A binder at this site on a WYL domain-containing protein from an Acidobacteriota bacterium has to cover exposed nonpolar side chains while satisfying the charged groups and open backbone beside them. The binder here is a nanobody. All structures and binding outcomes below are computed, and none comes from an experiment.

Target sequence: MVDAMELQSACDASLRFAIENKRLVCFLYNSKWRVAEPHDYGVKHGASRLLVYQVRGESSGIVRGWKLLDTAKIDQLAVLEATFRGTRGRPDQHHIHWDELFARVR

Starting nanobody: QVQLQESGGGLVQPGGSLRLSCAASGFTDDILFFRWYRQAPGEEREFVAFITSKGTTINYADSVKGRFTISRDNGKNTLYLQMNSLKPEDTAVYFCVAARLDSPPSWGQGTQVTVSS

This is the structural model for those sequences.
Amino acid sequence: MVDAMELQSACDASLRFAIENKRLVCFLYNSKWRVAEPHDYGVKHGASRLLVYQVRGESSGIVRGWKLLDTAKIDQLAVLEATFRGTRGRPDQHHIHWDELFARVR
Amino acid sequence: QVQLQESGGGLVQPGGSLRLSCAASGFTDDILFFRWYRQAPGEEREFVAFITSKGTTINYADSVKGRFTISRDNGKNTLYLQMNSLKPEDTAVYFCVAARLDSPPSWGQGTQVTVSS
């Protein structure tokens, strides 16, 4: 088994900070920038992953919604000054199984 | 609505410096962040620099890090890109971009930077 610490994302400190302080984040994913609420960060299926609620993409036509992202594919992560309310209050969003949970928004 | 207008482009010798400005007007209170992009003829648009609305987070493309500085003057609603140690490969049209939460990004019209002897 790989140590959970060895599976931490390169942007680990920024993700923990954003989740703890309910800050929106911006990043590139598949060559397109996104704005999202970071909710859960941890290890799932042997890889570091981030559960977000995406609120804005590069184009106006992007659908808002939940995304489970591979943190290795996140580039140019930035913590924004804008905040969000925190958890969206849906139990199924906090019952996703994680092999190791590093941070979860309240 | 936000309108963006770049200025400060021009012709400069290798090793020289230029300062680009991006003046923002209209409703600017809901801007989340600004970016500079550049595009050379026949190439895809390339990320250059990023700054959050209040300036608390700044990022650069590796190709410009240490040479370019993004900044913002809140009193003038102006975004800057200070470009030092310019190289021929920095030749491009430079665009500023403003992102807002509930609207598509706003783009400037671009300003040409040419680095040549």
């Amino acid at each position: 088994m790989v140590d959970a610490m060895e599976l931490q994302s390169a942007c680990d400190a920024s993700l923990r900070f954003a989740i703890e302080n309910k800050r929106l984040v911006c990043f590139l994913y598949n060559s397109k920038w996104r704005v999202a609420e970071p909710h859960d960060y941890g290890v799932k299926h042997g890889a570091s992953r981030l559960l977000v609620y995406q609120v804005r993409g590069e184009s106006s036509g992007i659908v808002r919604g939940w995304k489970l992202l591979d943190t290795a594919k996140i580039d140019q992560l930035a913590v924004l000054e804008a905040t969000f309310r925190g958890t969206r209050g849906r139990p199924d969003q906090h019952h996703i199984h994680w092999d190791e949970l590093f941070a979860r928004v309240r | 609505q936000v309108q963006l207008q770049e200025s400060g482009g021009g012709l400069v010798q290798p090793g020289g410096s230029l300062r680009l400005s991006c003046a923002a007007s209209g409703f600017t209170d809901d801007i989340l962040f600004f970016r500079w992009y550049r595009q050379a003829p026949g190439e895809e648009r390339e990320f250059v620099a990023f700054i959050t609305s209040k300036g608390t987070t700044i990022n650069y493309a590796d190709s410009v890090k240490g040479r370019f500085t993004i900044s913002r003057d809140n009193g003038k609603n102006t975004l800057y890109l200070q470009m030092n140690s310019l190289k021929p490969e920095d030749t491009a049209v430079y665009f500023c971009v403003a992102a807002r939460l509930d609207s598509p990004p706003s783009w400037g019209q671009g300003t040409q930077v040419t680095v040549s002897s």

Residues are numbered sequentially along each chain, not by an antibody scheme. Swaps are always in the nanobody, and each mutant is built on and compared with the incumbent, the best design so far.

F50L+T52H changes two CDR2 residues: F50 lies against target C26 and A78, while T52 touches target L80 and hydrogen-bonds to target E81. Predicted affinity is much lower, and the model finds no reliable binding mode. Histidine may be too bulky for the space beside E81, although the lost ring at 50 could also matter.

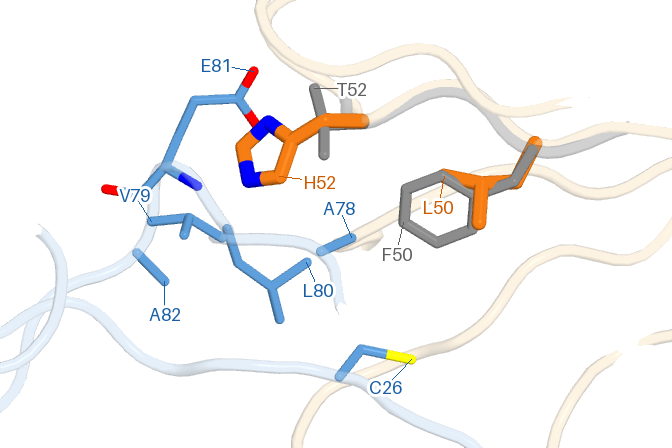
F50L+T52H overlaid on the earlier pose near target C26, A78, L80 and E81, with old side chains gray, new ones orange and target residues blue. These views use one predicted model apiece and draw its polar contacts as dashes; the description keeps to bonds found in a majority of the models.

F50Y+S53R+D102E alters the same ring, along with S53 and CDR3 residue D102, which make backbone hydrogen bonds to target E81 and R56 respectively. By the model, this mutant is far less likely to bind, and its placement is uncertain. One possible cost is burying a tyrosine hydroxyl against a nonpolar surface.

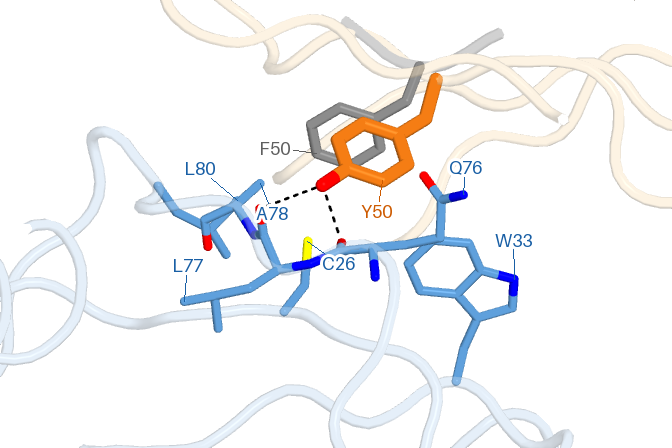
F50Y among target C26, W33, A78 and L80.

In F33L+T52S+P105I, the replaced F33 of CDR1 covers target C26, V35 and L80, T52 bonds to target E81, and P105 of CDR3 grazes target E58. The combination is expected to reduce affinity sharply. No dependable complex emerges, perhaps because leucine cannot span the patch that the ring covers.

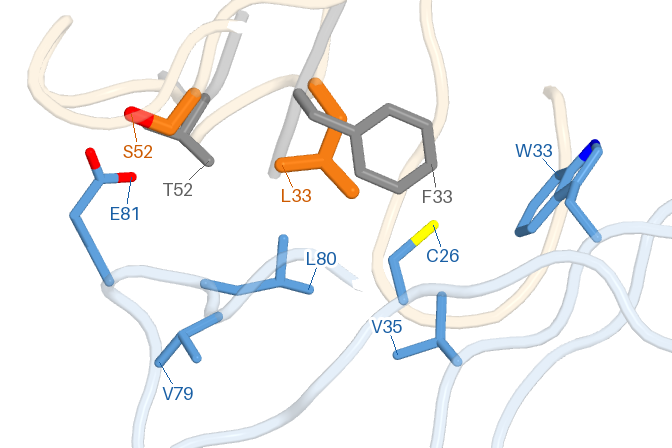
F33L+T52S overlaid on the earlier pose, near target C26, V35, L80 and E81.

R35E+T52F+A99L replaces a CDR1 arginine resting on target W33, the threonine beside target E81, and a CDR3 alanine with no lasting contact. Predicted affinity falls steeply, with no settled docking. Glutamate is probably a poorer partner for an indole ring than arginine, and phenylalanine cannot keep the hydrogen bond at 52.

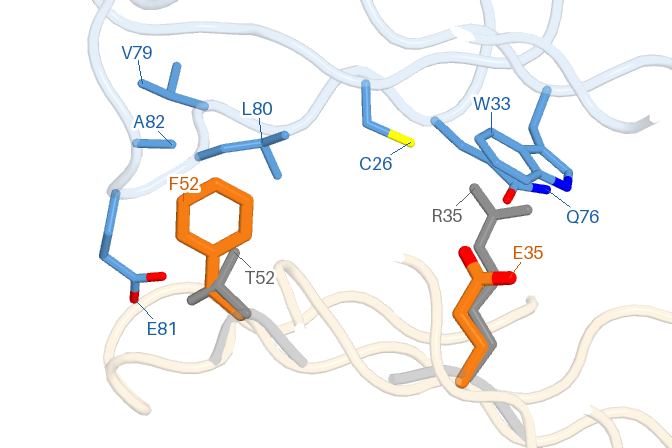
R35E+T52F overlaid on the earlier pose, near target W33, L80 and E81.

T52S+T56S+P105D trims two CDR2 threonines that hydrogen-bond to target E81 and replaces the proline near target E58. It is expected to enhance affinity, and becomes the incumbent. Both serines keep the bonds to E81, and D105 forms a salt bridge with target R56. F50 now reaches target L80 and N59 bonds to the backbone of target Q76 and L77, while L101 loses its backbone bond to R56. The new charge pair and a less crowded loop are both plausible sources of the gain.

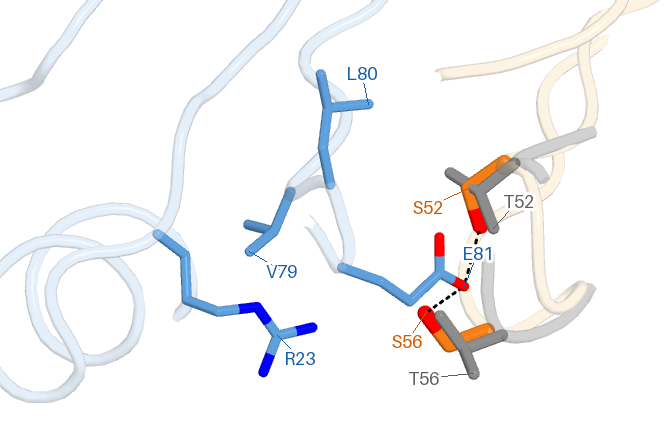
T52S+T56S beside target V79, L80 and E81.

S56N+A99L exchanges a serine that holds target E81 through both side chain and backbone, and an alanine that only brushes target R56. The model rates binding as far less likely and cannot place the nanobody with confidence. The longer asparagine may miss the bonding geometry of serine, or leucine may crowd CDR3.

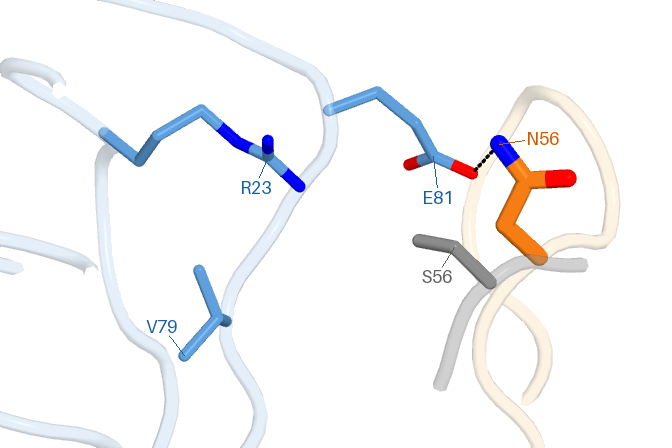
S56N near target R23, V79 and E81.

F50Y+G55E+D105Y acts on the ring over target C26, A78 and L80, a glycine whose backbone bonds to target E81, and the aspartate paired with target R56. Predicted affinity is far lower, and the pose is unresolved. The swaps would put an acid beside E81 and remove a salt bridge, and either could be costly.

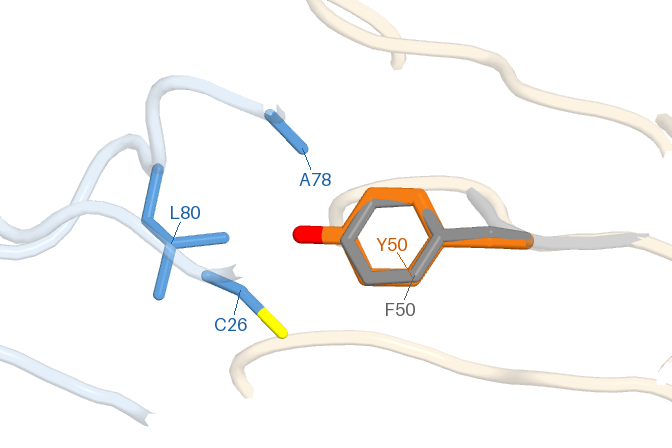
F50Y overlaid on the earlier pose, with target C26, A78 and L80.

F50Y+D102E+D105V changes that ring together with two aspartates, D102 now pairing with target R64 and D105 with target R56. A large drop in affinity is expected, again without a trustworthy pose. Valine cannot pair with arginine, and the recurring losses with Y50 suggest, without isolating it, that its hydroxyl fits poorly.

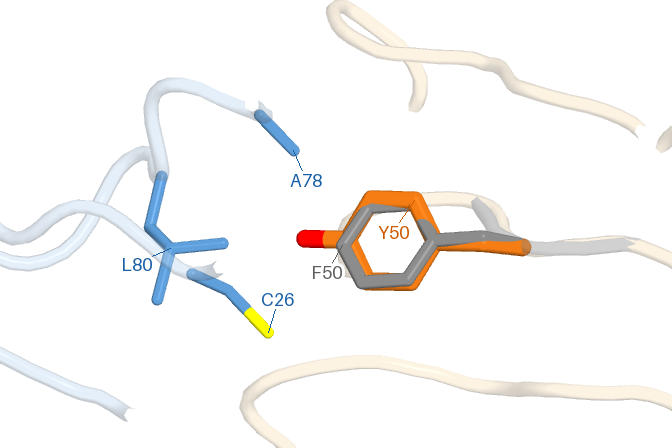
Target C26, A78 and L80 around F50Y, overlaid on the earlier pose.

K54Y+R100S replaces a CDR2 lysine that lies along target E81 and bonds to it through the backbone, and a CDR3 arginine with a backbone bond to target R56. By the model, the mutant is much less likely to bind. Both new residues keep those contacts, but N59 and framework Y60 lose hydrogen bonds to target Q76. Removing positive charge near E81 may also contribute.

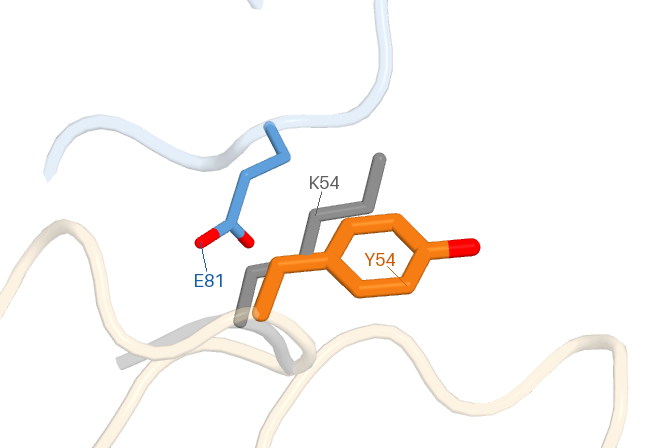
K54Y next to target E81.

F50M+K54Y pairs the same lysine swap with replacement of the ring over target C26, A78 and L80. Predicted affinity is lower. M50 keeps only A78, while L32 gains contact with target V35 and F33 with target W33. Y54 retains its contacts with target E81, so the loss could reflect either the missing charge or reduced coverage at 50.

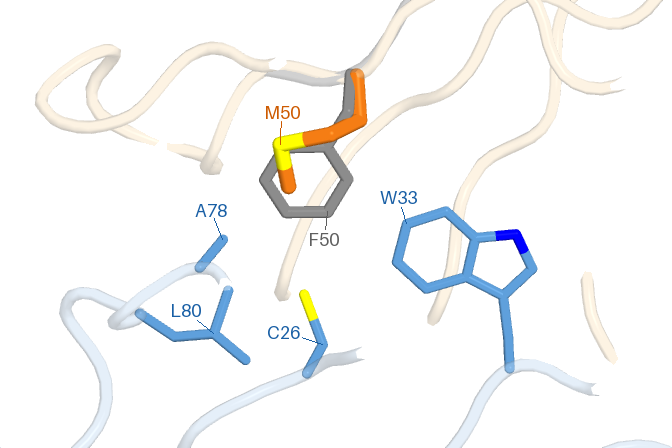
F50M with target C26, W33, A78 and L80.

S52K+K54T+L101Q changes two residues that hold target E81 and the CDR3 leucine that rests on target V55. It is expected to reduce affinity greatly, and no clear binding mode remains. Despite its complementary charge, lysine may be too long for position 52, and glutamine gives V55 a more polar neighbor.

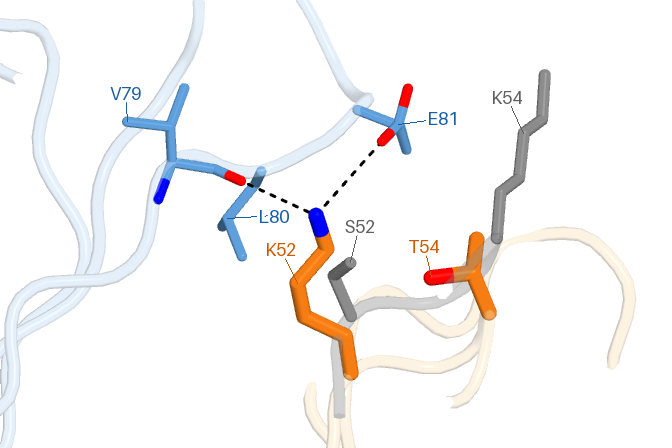
S52K+K54T near target V79, L80 and E81.

S52T+K54S restores the original threonine and shortens the lysine, both at positions bonded to target E81. Modelled affinity is far lower, with no convincing pose. Because the starting design docks with T52, suspicion falls more on the loss of K54.

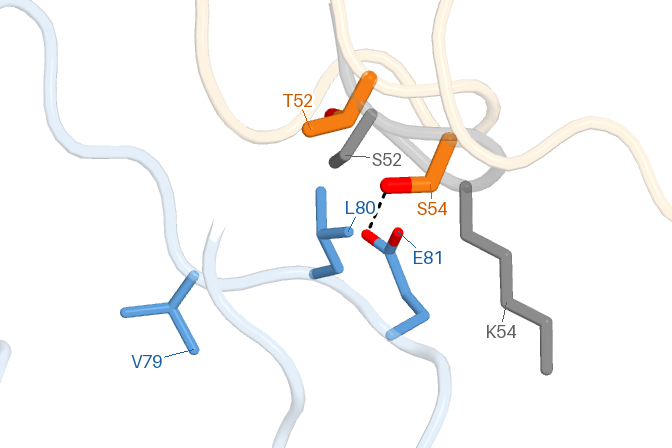
S52T+K54S alongside target V79, L80 and E81.

S56N+R100G+L101K touches three separate contacts, with target E81, R56 and V55 respectively. Binding becomes far less likely by the model, which yields no stable placement. Beyond the longer side chain at 56, glycine may loosen CDR3, and lysine brings a charge to a nonpolar contact.

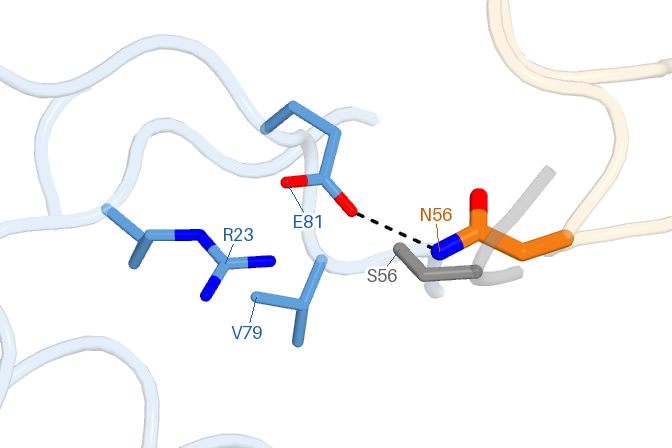
S56N with target R23, V79 and E81.

F50M+R100S+D102R replaces the ring over target C26, A78 and L80, the arginine bonded to target R56, and the aspartate paired with target R64. Predicted affinity is higher, and this mutant takes over as incumbent. M50 touches only A78, while L32 reaches target V35 and F33 reaches target W33. S100 just skims R56, R102 has no persistent partner, and the D105 salt bridge disappears, so the contacts do not readily explain the gain. F50M and R100S each lost ground when paired with K54Y, which casts further doubt on that tyrosine.

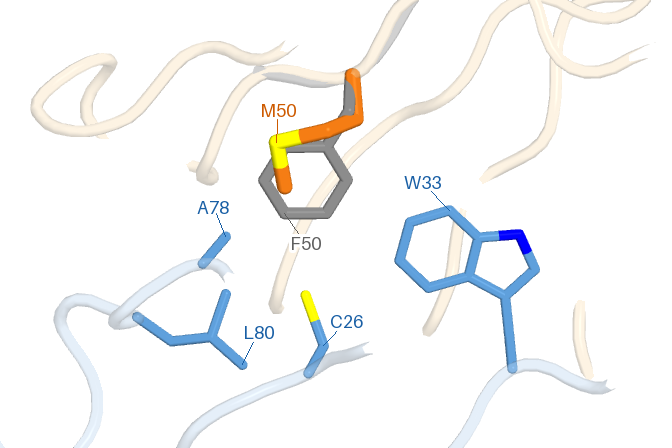
F50M facing target C26, W33, A78 and L80.

K54R+T57F+P104Q alters the lysine on target E81, a CDR2 threonine that touches target A78 and bonds to the backbone of target V79, and a proline at the edge of target R56. The model expects much weaker binding. R54 and Q104 keep the old contacts, but F57 merely leans on V79, and the recent CDR1 contacts with target V35 and W33 vanish. S100 and D105 regain bonds to R56 and framework Y37 bonds to target E58, apparently too little to offset the lost hydroxyl at 57 and the poorer packing.

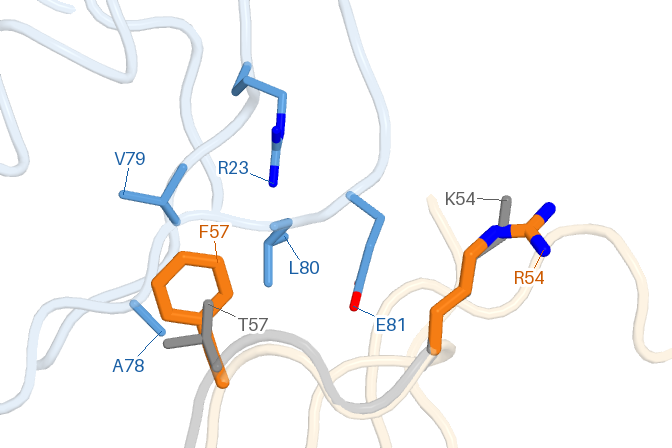
K54R+T57F near target A78, V79 and E81.

S53R+S56N+D105Y replaces two serines bonded to target E81 and an aspartate now lying near the like charge of target E58. Predicted affinity drops heavily, and the docking is indeterminate. Any relief of repulsion seems to be outweighed, possibly by larger side chains disturbing the loop around E81.

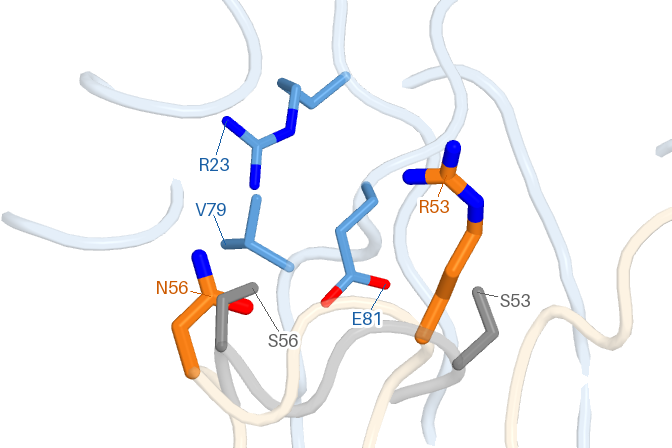
S53R+S56N overlaid on the earlier pose, near target R23, V79 and E81.

A99S+S103P changes an alanine with no regular contact and a CDR3 serine whose backbone bonds to target R56. The pair is expected to enhance affinity and is kept as the incumbent. P103 rests against R56 and S99 lightly brushes it, while the S100 backbone bond and D105 salt bridge to it return. N59 gains packing against target Q76, and L32 lets go of target V35. Proline may stiffen CDR3 in a shape that suits R56, though the two swaps are not separated.

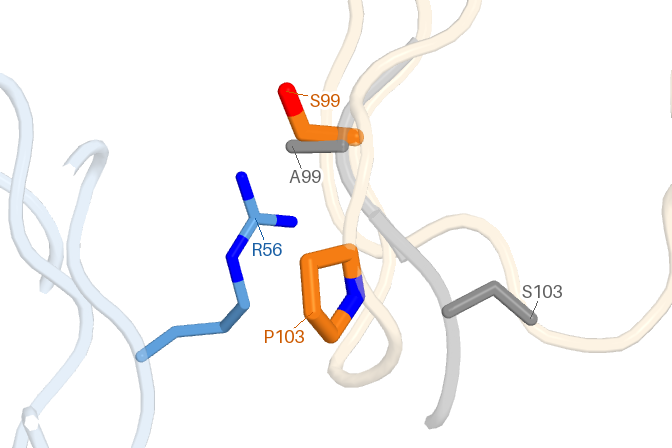
A99S+S103P around target R56.

M50F+R102D+P103S reverts the methionine on target A78, an arginine with only a glancing contact to target R56, and the proline against R56. By the model, it is less likely to bind. F50 spreads across target C26, W33, A78 and L80, and D102 pairs with target R64 again. However, S103 makes only faint contact, F33 leaves W33, and N59 loses its packing against target Q76. The extra contacts evidently do not compensate, perhaps because CDR3 is more flexible.

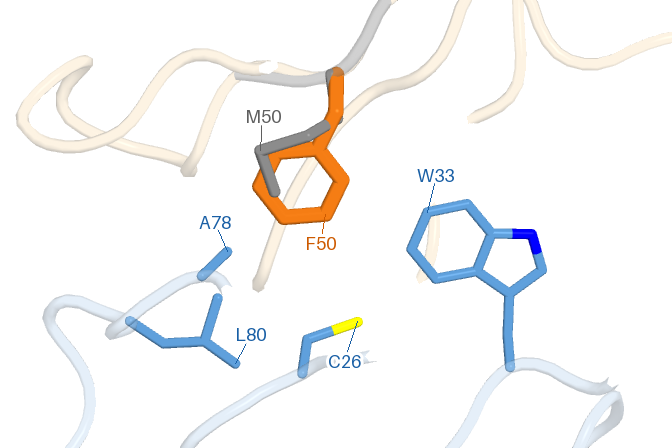
M50F among target C26, W33, A78 and L80.

R35P+S52A+S56T replaces the arginine on target W33 and two serines whose hydroxyls hold target E81. Predicted affinity is much lower, and the nanobody shifts position. P35 still touches W33, but A52 and T56 have no lasting contact. Packing is lost from L32, F47 and M50, while new contacts form with target L28, E58 and Q76. Alanine lacks the hydroxyl needed at 52, and proline may distort the strand at 35.

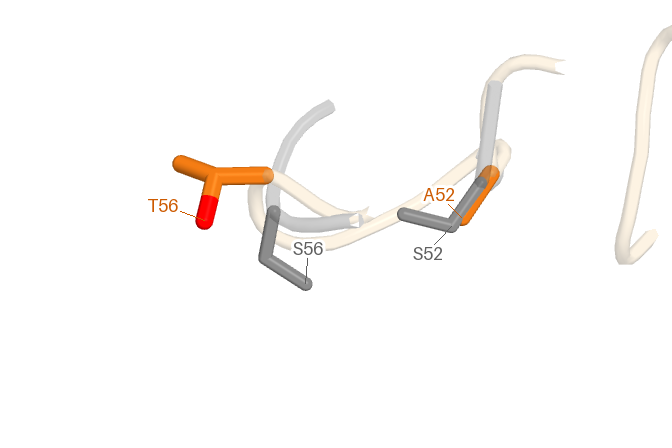
S52A+S56T with the old binder overlaid on the new pose, where no target residue is near enough to be drawn.

The best design overall is the incumbent produced by A99S+S103P. It carries F50M+T52S+T56S+A99S+R100S+D102R+S103P+P105D, its predicted affinity is far higher than that of the start, and its interface is modelled with confidence.

Final nanobody: QVQLQESGGGLVQPGGSLRLSCAASGFTDDILFFRWYRQAPGEEREFVAMISSKGSTINYADSVKGRFTISRDNGKNTLYLQMNSLKPEDTAVYFCVASSLRPPDSWGQGTQVTVSS

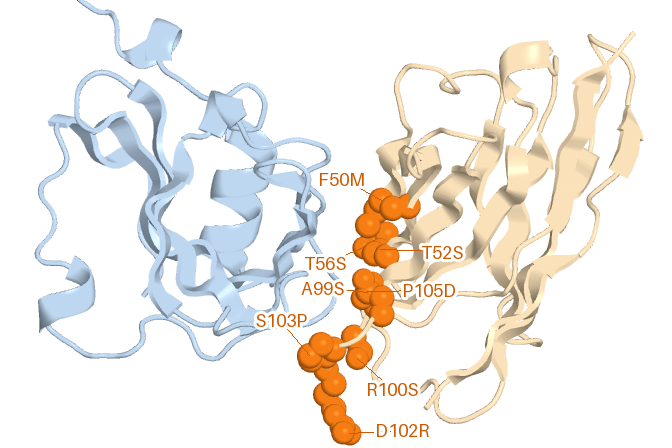
The final complex, with the target pale blue, the binder pale orange and side chains that differ from the start as orange spheres.

The predictions favor a compact CDR2 that wraps target E81, with serine hydroxyls at 52 and 56, backbone bonds from 53 to 56, and lysine retained at 54. Beside it, T57, N59 and Y60 bond to the stretch from target Q76 to V79. The nonpolar patch of target C26, W33, V35, A78 and L80 is covered by L32, F33, R35, F47 and M50, with Y37 hydrogen-bonding to W33. In CDR3, the model favors leucine at 101 against target V55, and meets target R56 with the backbone of 100, proline at 103 and aspartate at 105.

The predictions disfavor large side chains at 52, asparagine at 56, tyrosine at 50, replacement of K54, an aromatic ring at 57 and polar residues at 101. Because every mutant combines swaps, these preferences are inferences from combinations, and are firmest where they recur.